Interviewer: The target is RNA polymerase sigma-70 factor from Sediminicola luteus, possibly a single domain of it.

Target sequence: MILEPIVNIASLKERNRIVFRAFFKAHYTNLVAYAHGFLFDRGASEDVVQEVFIKFWEKLPHLNITGTPKGYVYAMVRNACLNHLKKIKVTDTTHLLEMNNMVVASYDFDDYSLENKRLIYNQILKIVEELPPKMRQIFEMRYFYNYKYNEIAEELDVSVNTVKIQLRRSKVRIADMLSALLLLLASS

Starting minibinder: DDDDDDDFYEIFSRFLRELDEIIRGTNSVRNAEDILMLINLLKRIRLSDRQKKRIIRRLKFFLFLFPDSPIVKRVAPAMNELIAILEDDDDDD

Computed backbone of the complex, before any changes:
Amino acid sequence: MILEPIVNIASLKERNRIVFRAFFKAHYTNLVAYAHGFLFDRGASEDVVQEVFIKFWEKLPHLNITGTPKGYVYAMVRNACLNHLKKIKVTDTTHLLEMNNMVVASYDFDDYSLENKRLIYNQILKIVEELPPKMRQIFEMRYFYNYKYNEIAEELDVSVNTVKIQLRRSKVRIADMLSALLLLLASS
Amino acid sequence: DDDDDDDFYEIFSRFLRELDEIIRGTNSVRNAEDILMLINLLKRIRLSDRQKKRIIRRLKFFLFLFPDSPIVKRVAPAMNELIAILEDDDDDD
Repeated sequence: MILEPIVNIASLKERNRIVFRAFFKAHYTNLVAYAHGFLFDRGASEDVVQEVFIKFWEKLPHLNITGTPKGYVYAMVRNACLNHLKKIKVTDTTHLLEMNNMVVASYDFDDYSLENKRLIYNQILKIVEELPPKMRQIFEMRYFYNYKYNEIAEELDVSVNTVKIQLRRSKVRIADMLSALLLLLASS
Repeated sequence: DDDDDDDFYEIFSRFLRELDEIIRGTNSVRNAEDILMLINLLKRIRLSDRQKKRIIRRLKFFLFLFPDSPIVKRVAPAMNELIAILEDDDDDD
């Protein structure tokens, strides 16, 4: 006899182990590929996805999910990847250039292509060019030209806190505009 | 030393790779032996409270979610032992 557990919001919120395991196994590989498109690090991608599922399990009774469980978990993975990228950017100067192998993520994810990865990388470059002039300058100095925060602050005659705020805002803006591209690619 | 975090991330990333294999359903004796070795390595390195919590949460999650996996059944005693060691927080007092 073949049994397929019903996976929906209601059954997941009951915290049934069998339903949750089926959901986890069904989406794990695609979510790791999705995370890898942000992180370009298999170990970090596996860690992010596994941690997200633990958090999802822990929060299920209290979640207000307006879409699908799949969509919610993809959003959790995206947010965790962006938080991880913030950590890397504090300690690693090559982080953004390493985002060029992006994976298409969607509720109906099947495959991804090298061409889609290149589109994502080119979109990142385009987004950077469209940042407000001061924000763009600070971002490029930090991430393209490897300036330290205090060097940027000195060069531009602003506080280090201003540099940190502008960098945080730029990363959020890039992440938001990138997520729109990912949804578009998944819907086509 | 600052390099304690690097040792943790190296060992933990290898551990995550073995857990990935359990999720994907590849059940081999080598996988169980590698997990046992990595658990022993985690016992030998100095871990921060944050790192201990990450390990404990991950082990408990896998023990709960995959109790019938042949790999989990084989490594469960070692996983439970590591959890107990880390929860005791009995470094030198």

Designer: All structures and effects on binding here are computed, not measured in an experiment.

Interviewer: What happens with glutamate in place of Arg58, in the binder's third helix?

Designer: It is predicted to be very harmful, leaving no reliable pose. Arg58 forms salt bridges with the target's Asp47 and Glu51 and hydrogen-bonds to Gln50. Glutamate would probably be repelled by that acidic patch.

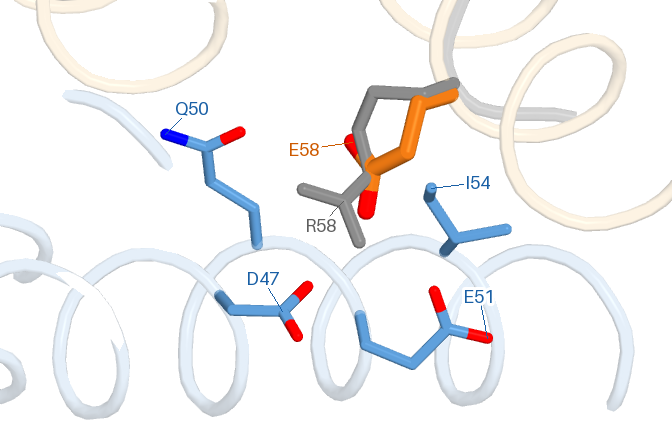
Glutamate in place of Arg58, overlaid on the earlier pose near target Asp47, Gln50 and Glu51, with the old side chain gray, the new orange and target residues blue. Dashes in these pictures mark polar contacts in a single prediction; the text follows the consensus of the predictions, so the two can differ.

Interviewer: And serine in place of Asp20, in the first helix, with glutamate in place of Phe64, in the third?

Designer: The modelled interaction gets stronger, making this the baseline. Asp20 sits near the target's Glu46, and serine turns that likely repulsion into a hydrogen bond. Glu64 still touches target Trp57 and gains a backbone hydrogen bond with target Arg17. Either substitution could be responsible.

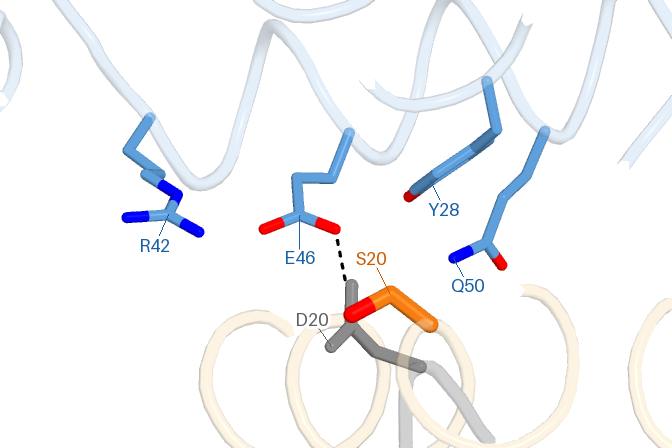
Serine in place of Asp20, with target Tyr28, Glu46 and Gln50.

Interviewer: How about asparagine in place of Asp6, leucine in place of Ile23, lysine in place of Arg57 and methionine in place of Phe61?

Designer: Together they are predicted to be harmful. Met61 loses the target's Phe20 and Trp57, Lys57 loses the bridge to target Glu58, and Leu23 trades target Gln50 for Lys25. Position 6 has no lasting contact. Reduced aromatic packing is one plausible cause.

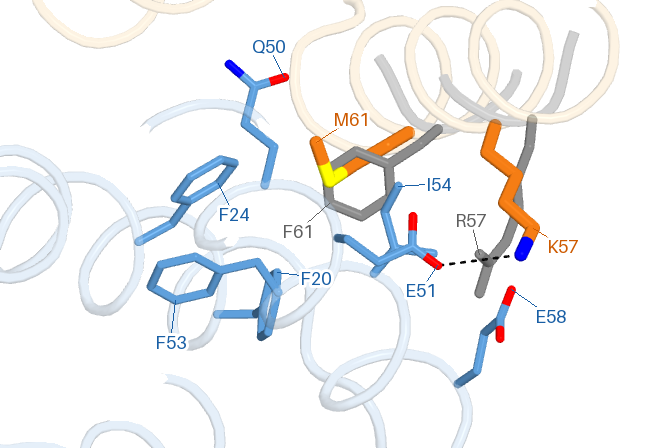
Methionine in place of Phe61 and lysine in place of Arg57, with target Phe20, Phe24, Glu51 and Glu58.

Interviewer: What about just valine in place of Ile23?

Designer: That is predicted to be harmless but no gain, so the baseline stays. Valine keeps the target's Phe24 and Tyr28 and exchanges Gln50 for Lys25. A smaller hydrophobic group apparently suffices.

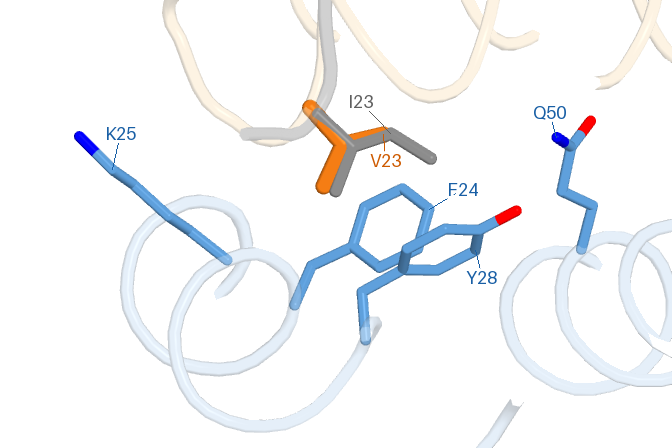
Valine in place of Ile23, with target Phe24, Lys25 and Tyr28.

Interviewer: Suppose we put leucine in place of Asp6, glutamine in place of Phe61, arginine in place of Glu64 and arginine in place of Phe66?

Designer: The modelled interaction gets far weaker, and the pose becomes uncertain. Phe61 normally rests against the target's Phe20, Phe24, Ile54 and Trp57, and loop residue Phe66 against its Arg21 and Phe24. The substitutions may sacrifice that hydrophobic packing while bringing positive charge near target arginines.

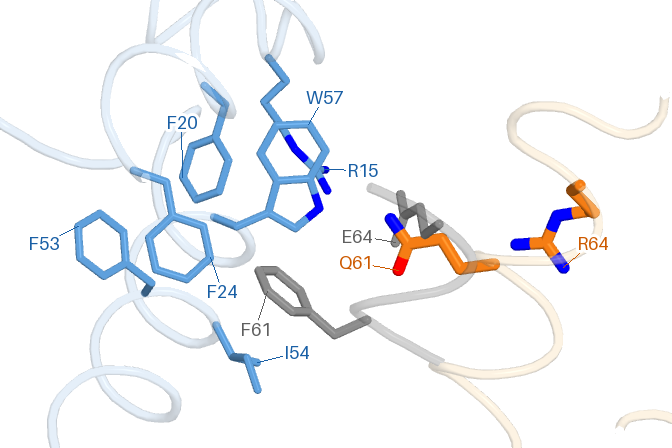
Glutamine in place of Phe61 and arginine in place of Glu64, overlaid on the earlier pose near target Phe20, Phe24 and Trp57.

Interviewer: Back in the first helix, what does lysine in place of Leu16 do?

Designer: The prediction is that it is very harmful. Lysine keeps leucine's contacts with the target's Asp47 and Gln50 and even adds a salt bridge to Asp47. Binder Arg24 loses target Tyr28 and Thr29, but the contacts don't explain so large a drop.

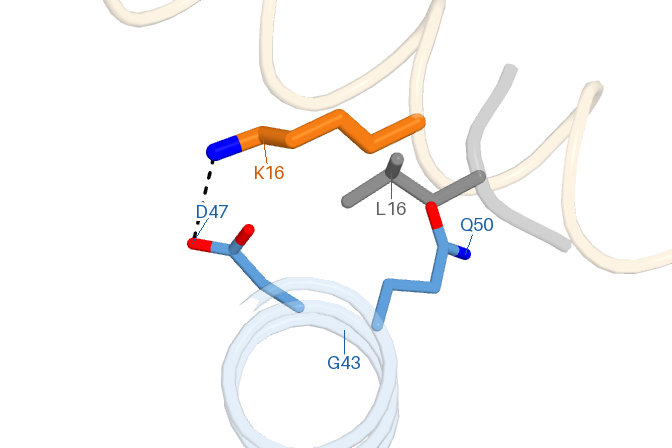
Lysine in place of Leu16, with target Gly43, Asp47 and Gln50.

Interviewer: And phenylalanine in place of Leu16, with valine in place of Leu19?

Designer: This pair makes the modelled interaction much weaker. Phe16 no longer leans on the target's Asp47, Val19 loses a faint contact with its Gln50, and binder Ile23 leaves target Phe24 and Tyr28. The ring may be too bulky, though its effect isn't isolated.

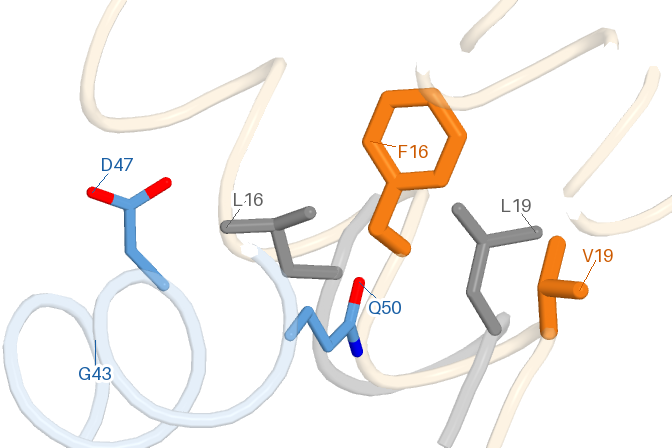
Phenylalanine in place of Leu16 and valine in place of Leu19, with target Asp47 and Gln50.

Interviewer: Take glutamine in place of Arg17, histidine in place of Leu19, aspartate in place of Arg54 and tyrosine in place of Arg58.

Designer: That design is predicted to be very harmful to binding, and the pose moves. Gln17 loses the target's Arg42, while His19 hydrogen-bonds to its Gln50. Probably more important, positions 54 and 58 give up their salt bridges to the acidic patch, and Asp54 sits near the like-charged target Glu51.

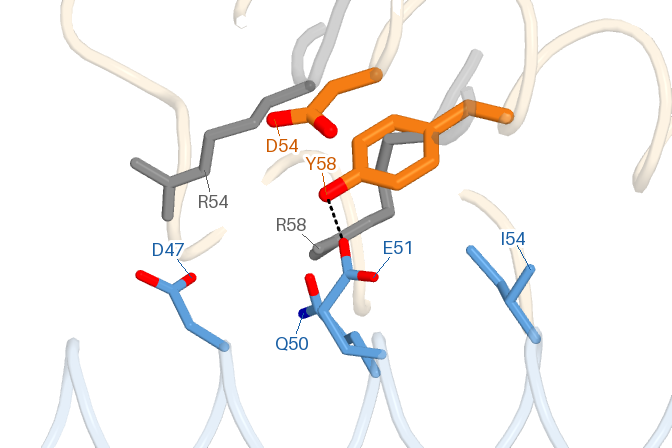
Tyrosine in place of Arg58 and aspartate in place of Arg54, with target Asp47 and Glu51.

Interviewer: What about valine in place of Leu16?

Designer: It is predicted to be helpful and joins the baseline. Valine retains contact with the target's Asp47 and the backbone hydrogen bond with Gln50, and adds packing against Glu46. A short, branched side chain may let the helix settle better.

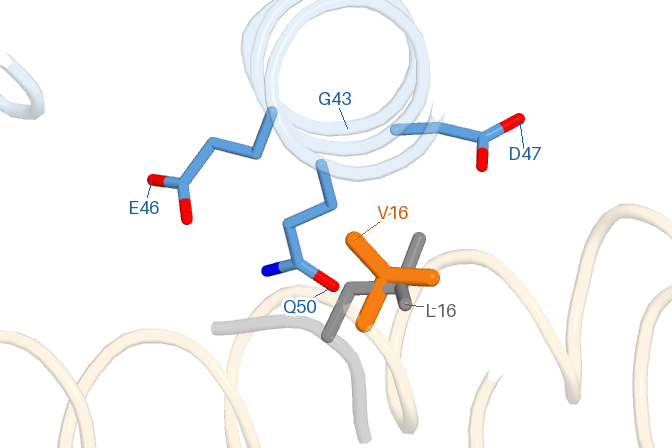
Valine in place of Leu16, with target Glu46, Asp47 and Gln50.

Interviewer: How does lysine in place of Ile23 fare, with arginine in place of Phe61?

Designer: The modelled interaction gets far weaker, with no dependable pose. Both original residues cover the target's Phe24 and nearby aromatic rings, where burying charges would probably be costly.

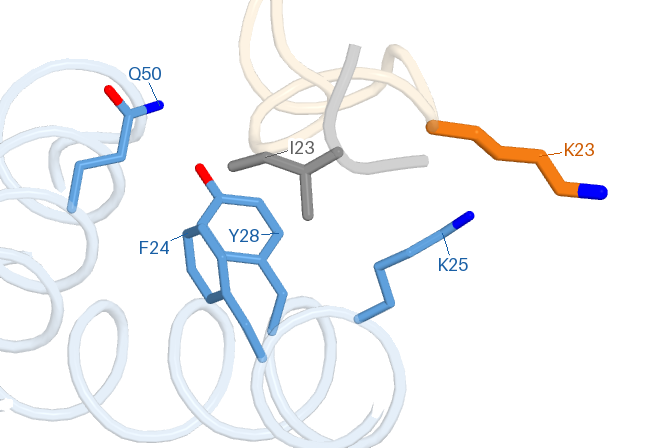
Lysine in place of Ile23, overlaid on the earlier pose near target Phe24, Lys25 and Tyr28.

Interviewer: And threonine in place of Ile23?

Designer: The substitution is predicted to be harmful. Threonine keeps the target's Phe24 and Tyr28 but loses Lys25 and Gln50. Since similarly sized valine is tolerated, the polar hydroxyl is the likely problem.

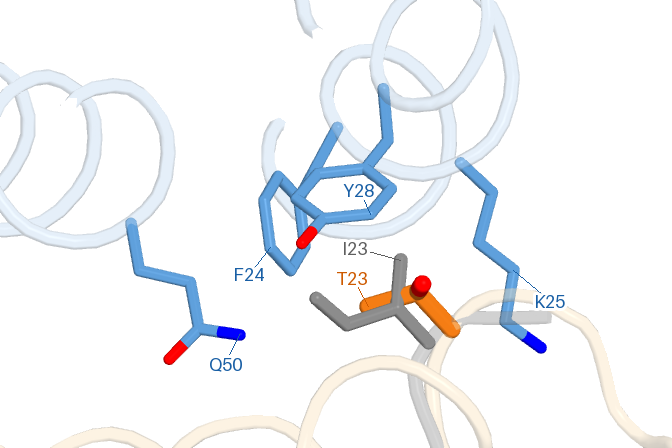
Threonine in place of Ile23, with target Phe24, Lys25 and Tyr28.

Interviewer: What does histidine in place of Arg58 do?

Designer: It weakens the modelled interaction. Histidine still touches the target's Glu51 and Ile54, but the salt bridges and the hydrogen bond to Gln50 disappear. Shorter and mostly neutral, it seems unable to do arginine's job.

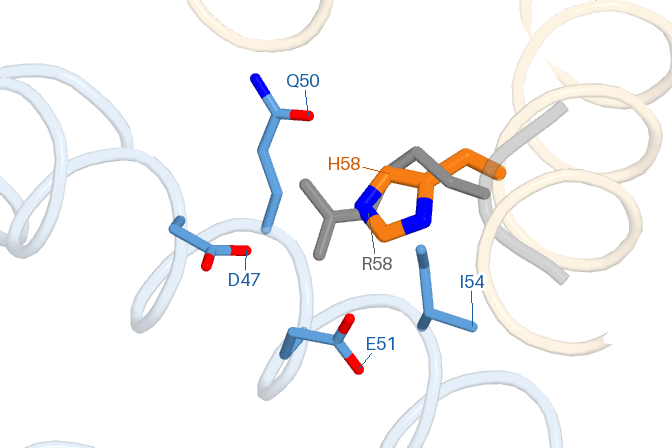
Histidine in place of Arg58, with target Asp47, Gln50 and Glu51.

Interviewer: Consider histidine in place of Arg17, valine in place of Ile23, isoleucine in place of Leu65 and glutamate in place of Asp89.

Designer: The set is predicted to be helpful and becomes the baseline. Binder position 17 leaves the target's Arg42 and hydrogen-bonds to Glu46, possibly easing repulsion. Ile65 trades packing on target Arg17 for Arg21, keeping Phe20 and Trp57. Val23 drops target Gln50, which binder Ser20 now hydrogen-bonds to, and Glu89 makes no lasting contact. No single substitution can take the credit.

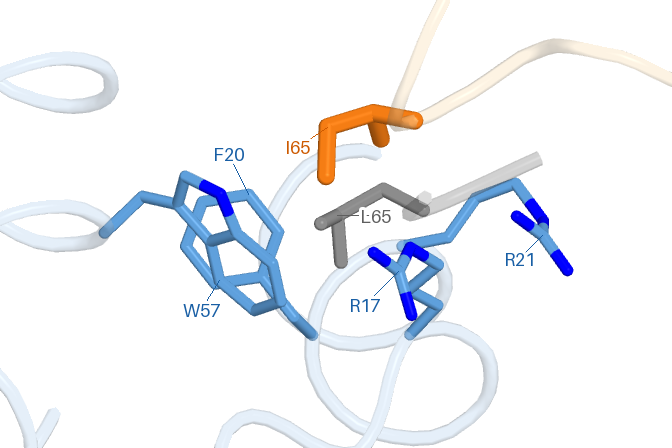
Isoleucine in place of Leu65, with target Arg17, Phe20, Arg21 and Trp57.

Interviewer: What about threonine in place of Val16?

Designer: The modelled interaction is about unchanged, so valine stays. Threonine makes the same contacts with the target's Glu46, Asp47 and Gln50, suggesting that shape matters more here than hydrophobicity.

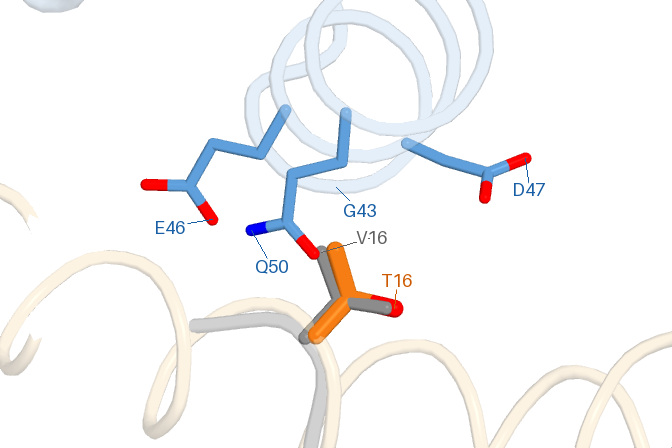
Threonine in place of Val16, with target Glu46, Asp47 and Gln50.

Interviewer: And leucine in place of Phe12?

Designer: It is predicted to be harmless, without displacing the baseline. Either residue only grazes the target's Asp47, so little seems to depend on the ring.

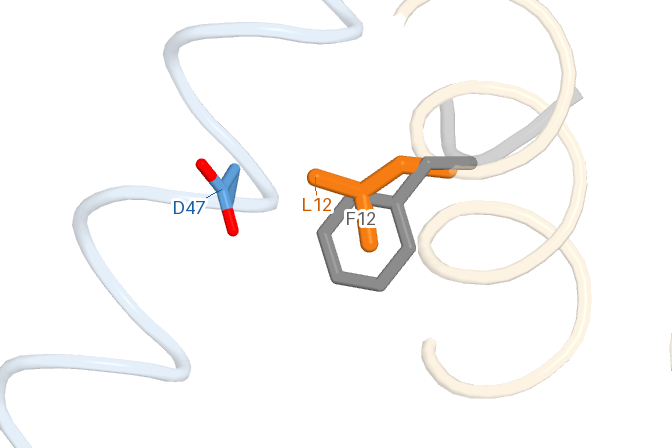
Leucine in place of Phe12, with target Asp47.

Interviewer: Suppose we use isoleucine in place of Val23, phenylalanine in place of Arg24, leucine in place of Phe61 and methionine in place of Phe66?

Designer: The modelled interaction gets much weaker. Leu61 loses the target's Phe20, Phe24 and Phe53, Met66 only brushes its Arg21, and Ile23 retains just its Phe24. Binder position 24 gives up polar bonds to target Thr29 and Glu46. The causes are entangled, but hydrophobicity alone seems insufficient.

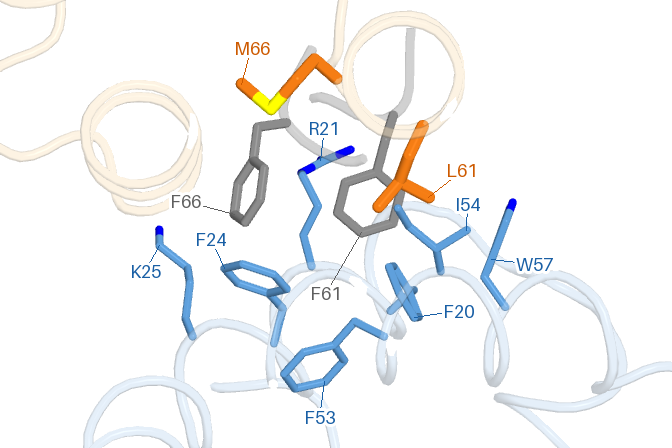
Leucine in place of Phe61 and methionine in place of Phe66, with target Phe20, Arg21, Phe24 and Phe53.

Interviewer: What happens with valine in place of Phe12 and arginine in place of Phe62?

Designer: They are predicted to be very harmful, and no trustworthy pose emerges. Phe62, in the third helix, lies against the target's Gln50. Since position 12 tolerates leucine, Arg62 is the likelier cause, though these sparse contacts don't settle it.

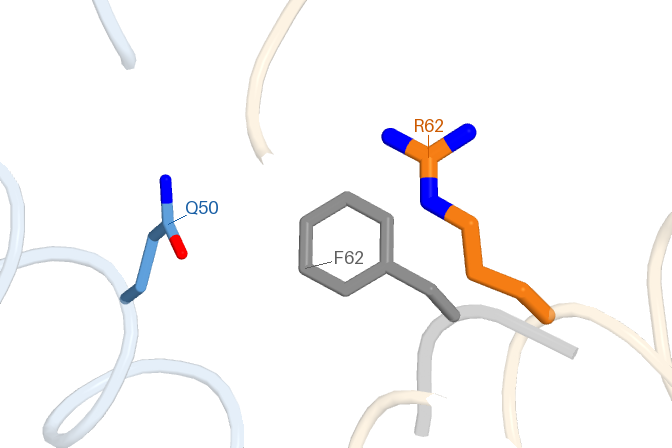
Arginine in place of Phe62, overlaid on the earlier pose near target Gln50.

Interviewer: Which design comes out best?

Designer: The one carrying Val16, His17, Ser20, Val23, Glu64, Ile65 and Glu89. Its modelled interaction is far stronger than the starting design's, with a confidently predicted interface.

Its sequence is: DDDDDDDFYEIFSRFVHELSEIVRGTNSVRNAEDILMLINLLKRIRLSDRQKKRIIRRLKFFLEIFPDSPIVKRVAPAMNELIAILEDEDDDD

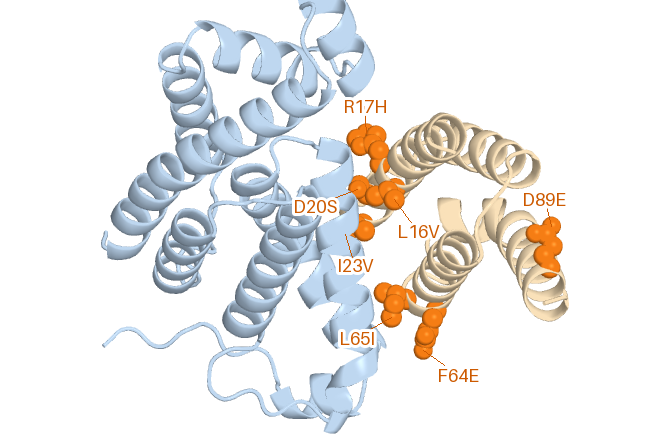
The final complex, with the target pale blue, the binder pale orange and side chains that differ from the start as orange spheres.

Interviewer: So what does this target want from a binder?

Designer: The predictions favor arginines at binder positions 54, 57 and 58, facing the target's acidic Asp47, Glu51 and Glu58, with the clearest evidence at 58. They favor phenylalanine at 61 against the target's aromatic cluster, supported by Phe62, Ile65 and Phe66, although those positions only change alongside others.

On the first helix, they favor a small branched residue at 16 and valine or isoleucine at 23. The best design also offers target Glu46 and Tyr28 polar partners through His17, Ser20 and Arg24, and pairs its Glu64 with target Arg17.

They argue against acids facing the acidic patch, long or bulky side chains at 16, polar ones at 23, and giving up the ring at 61.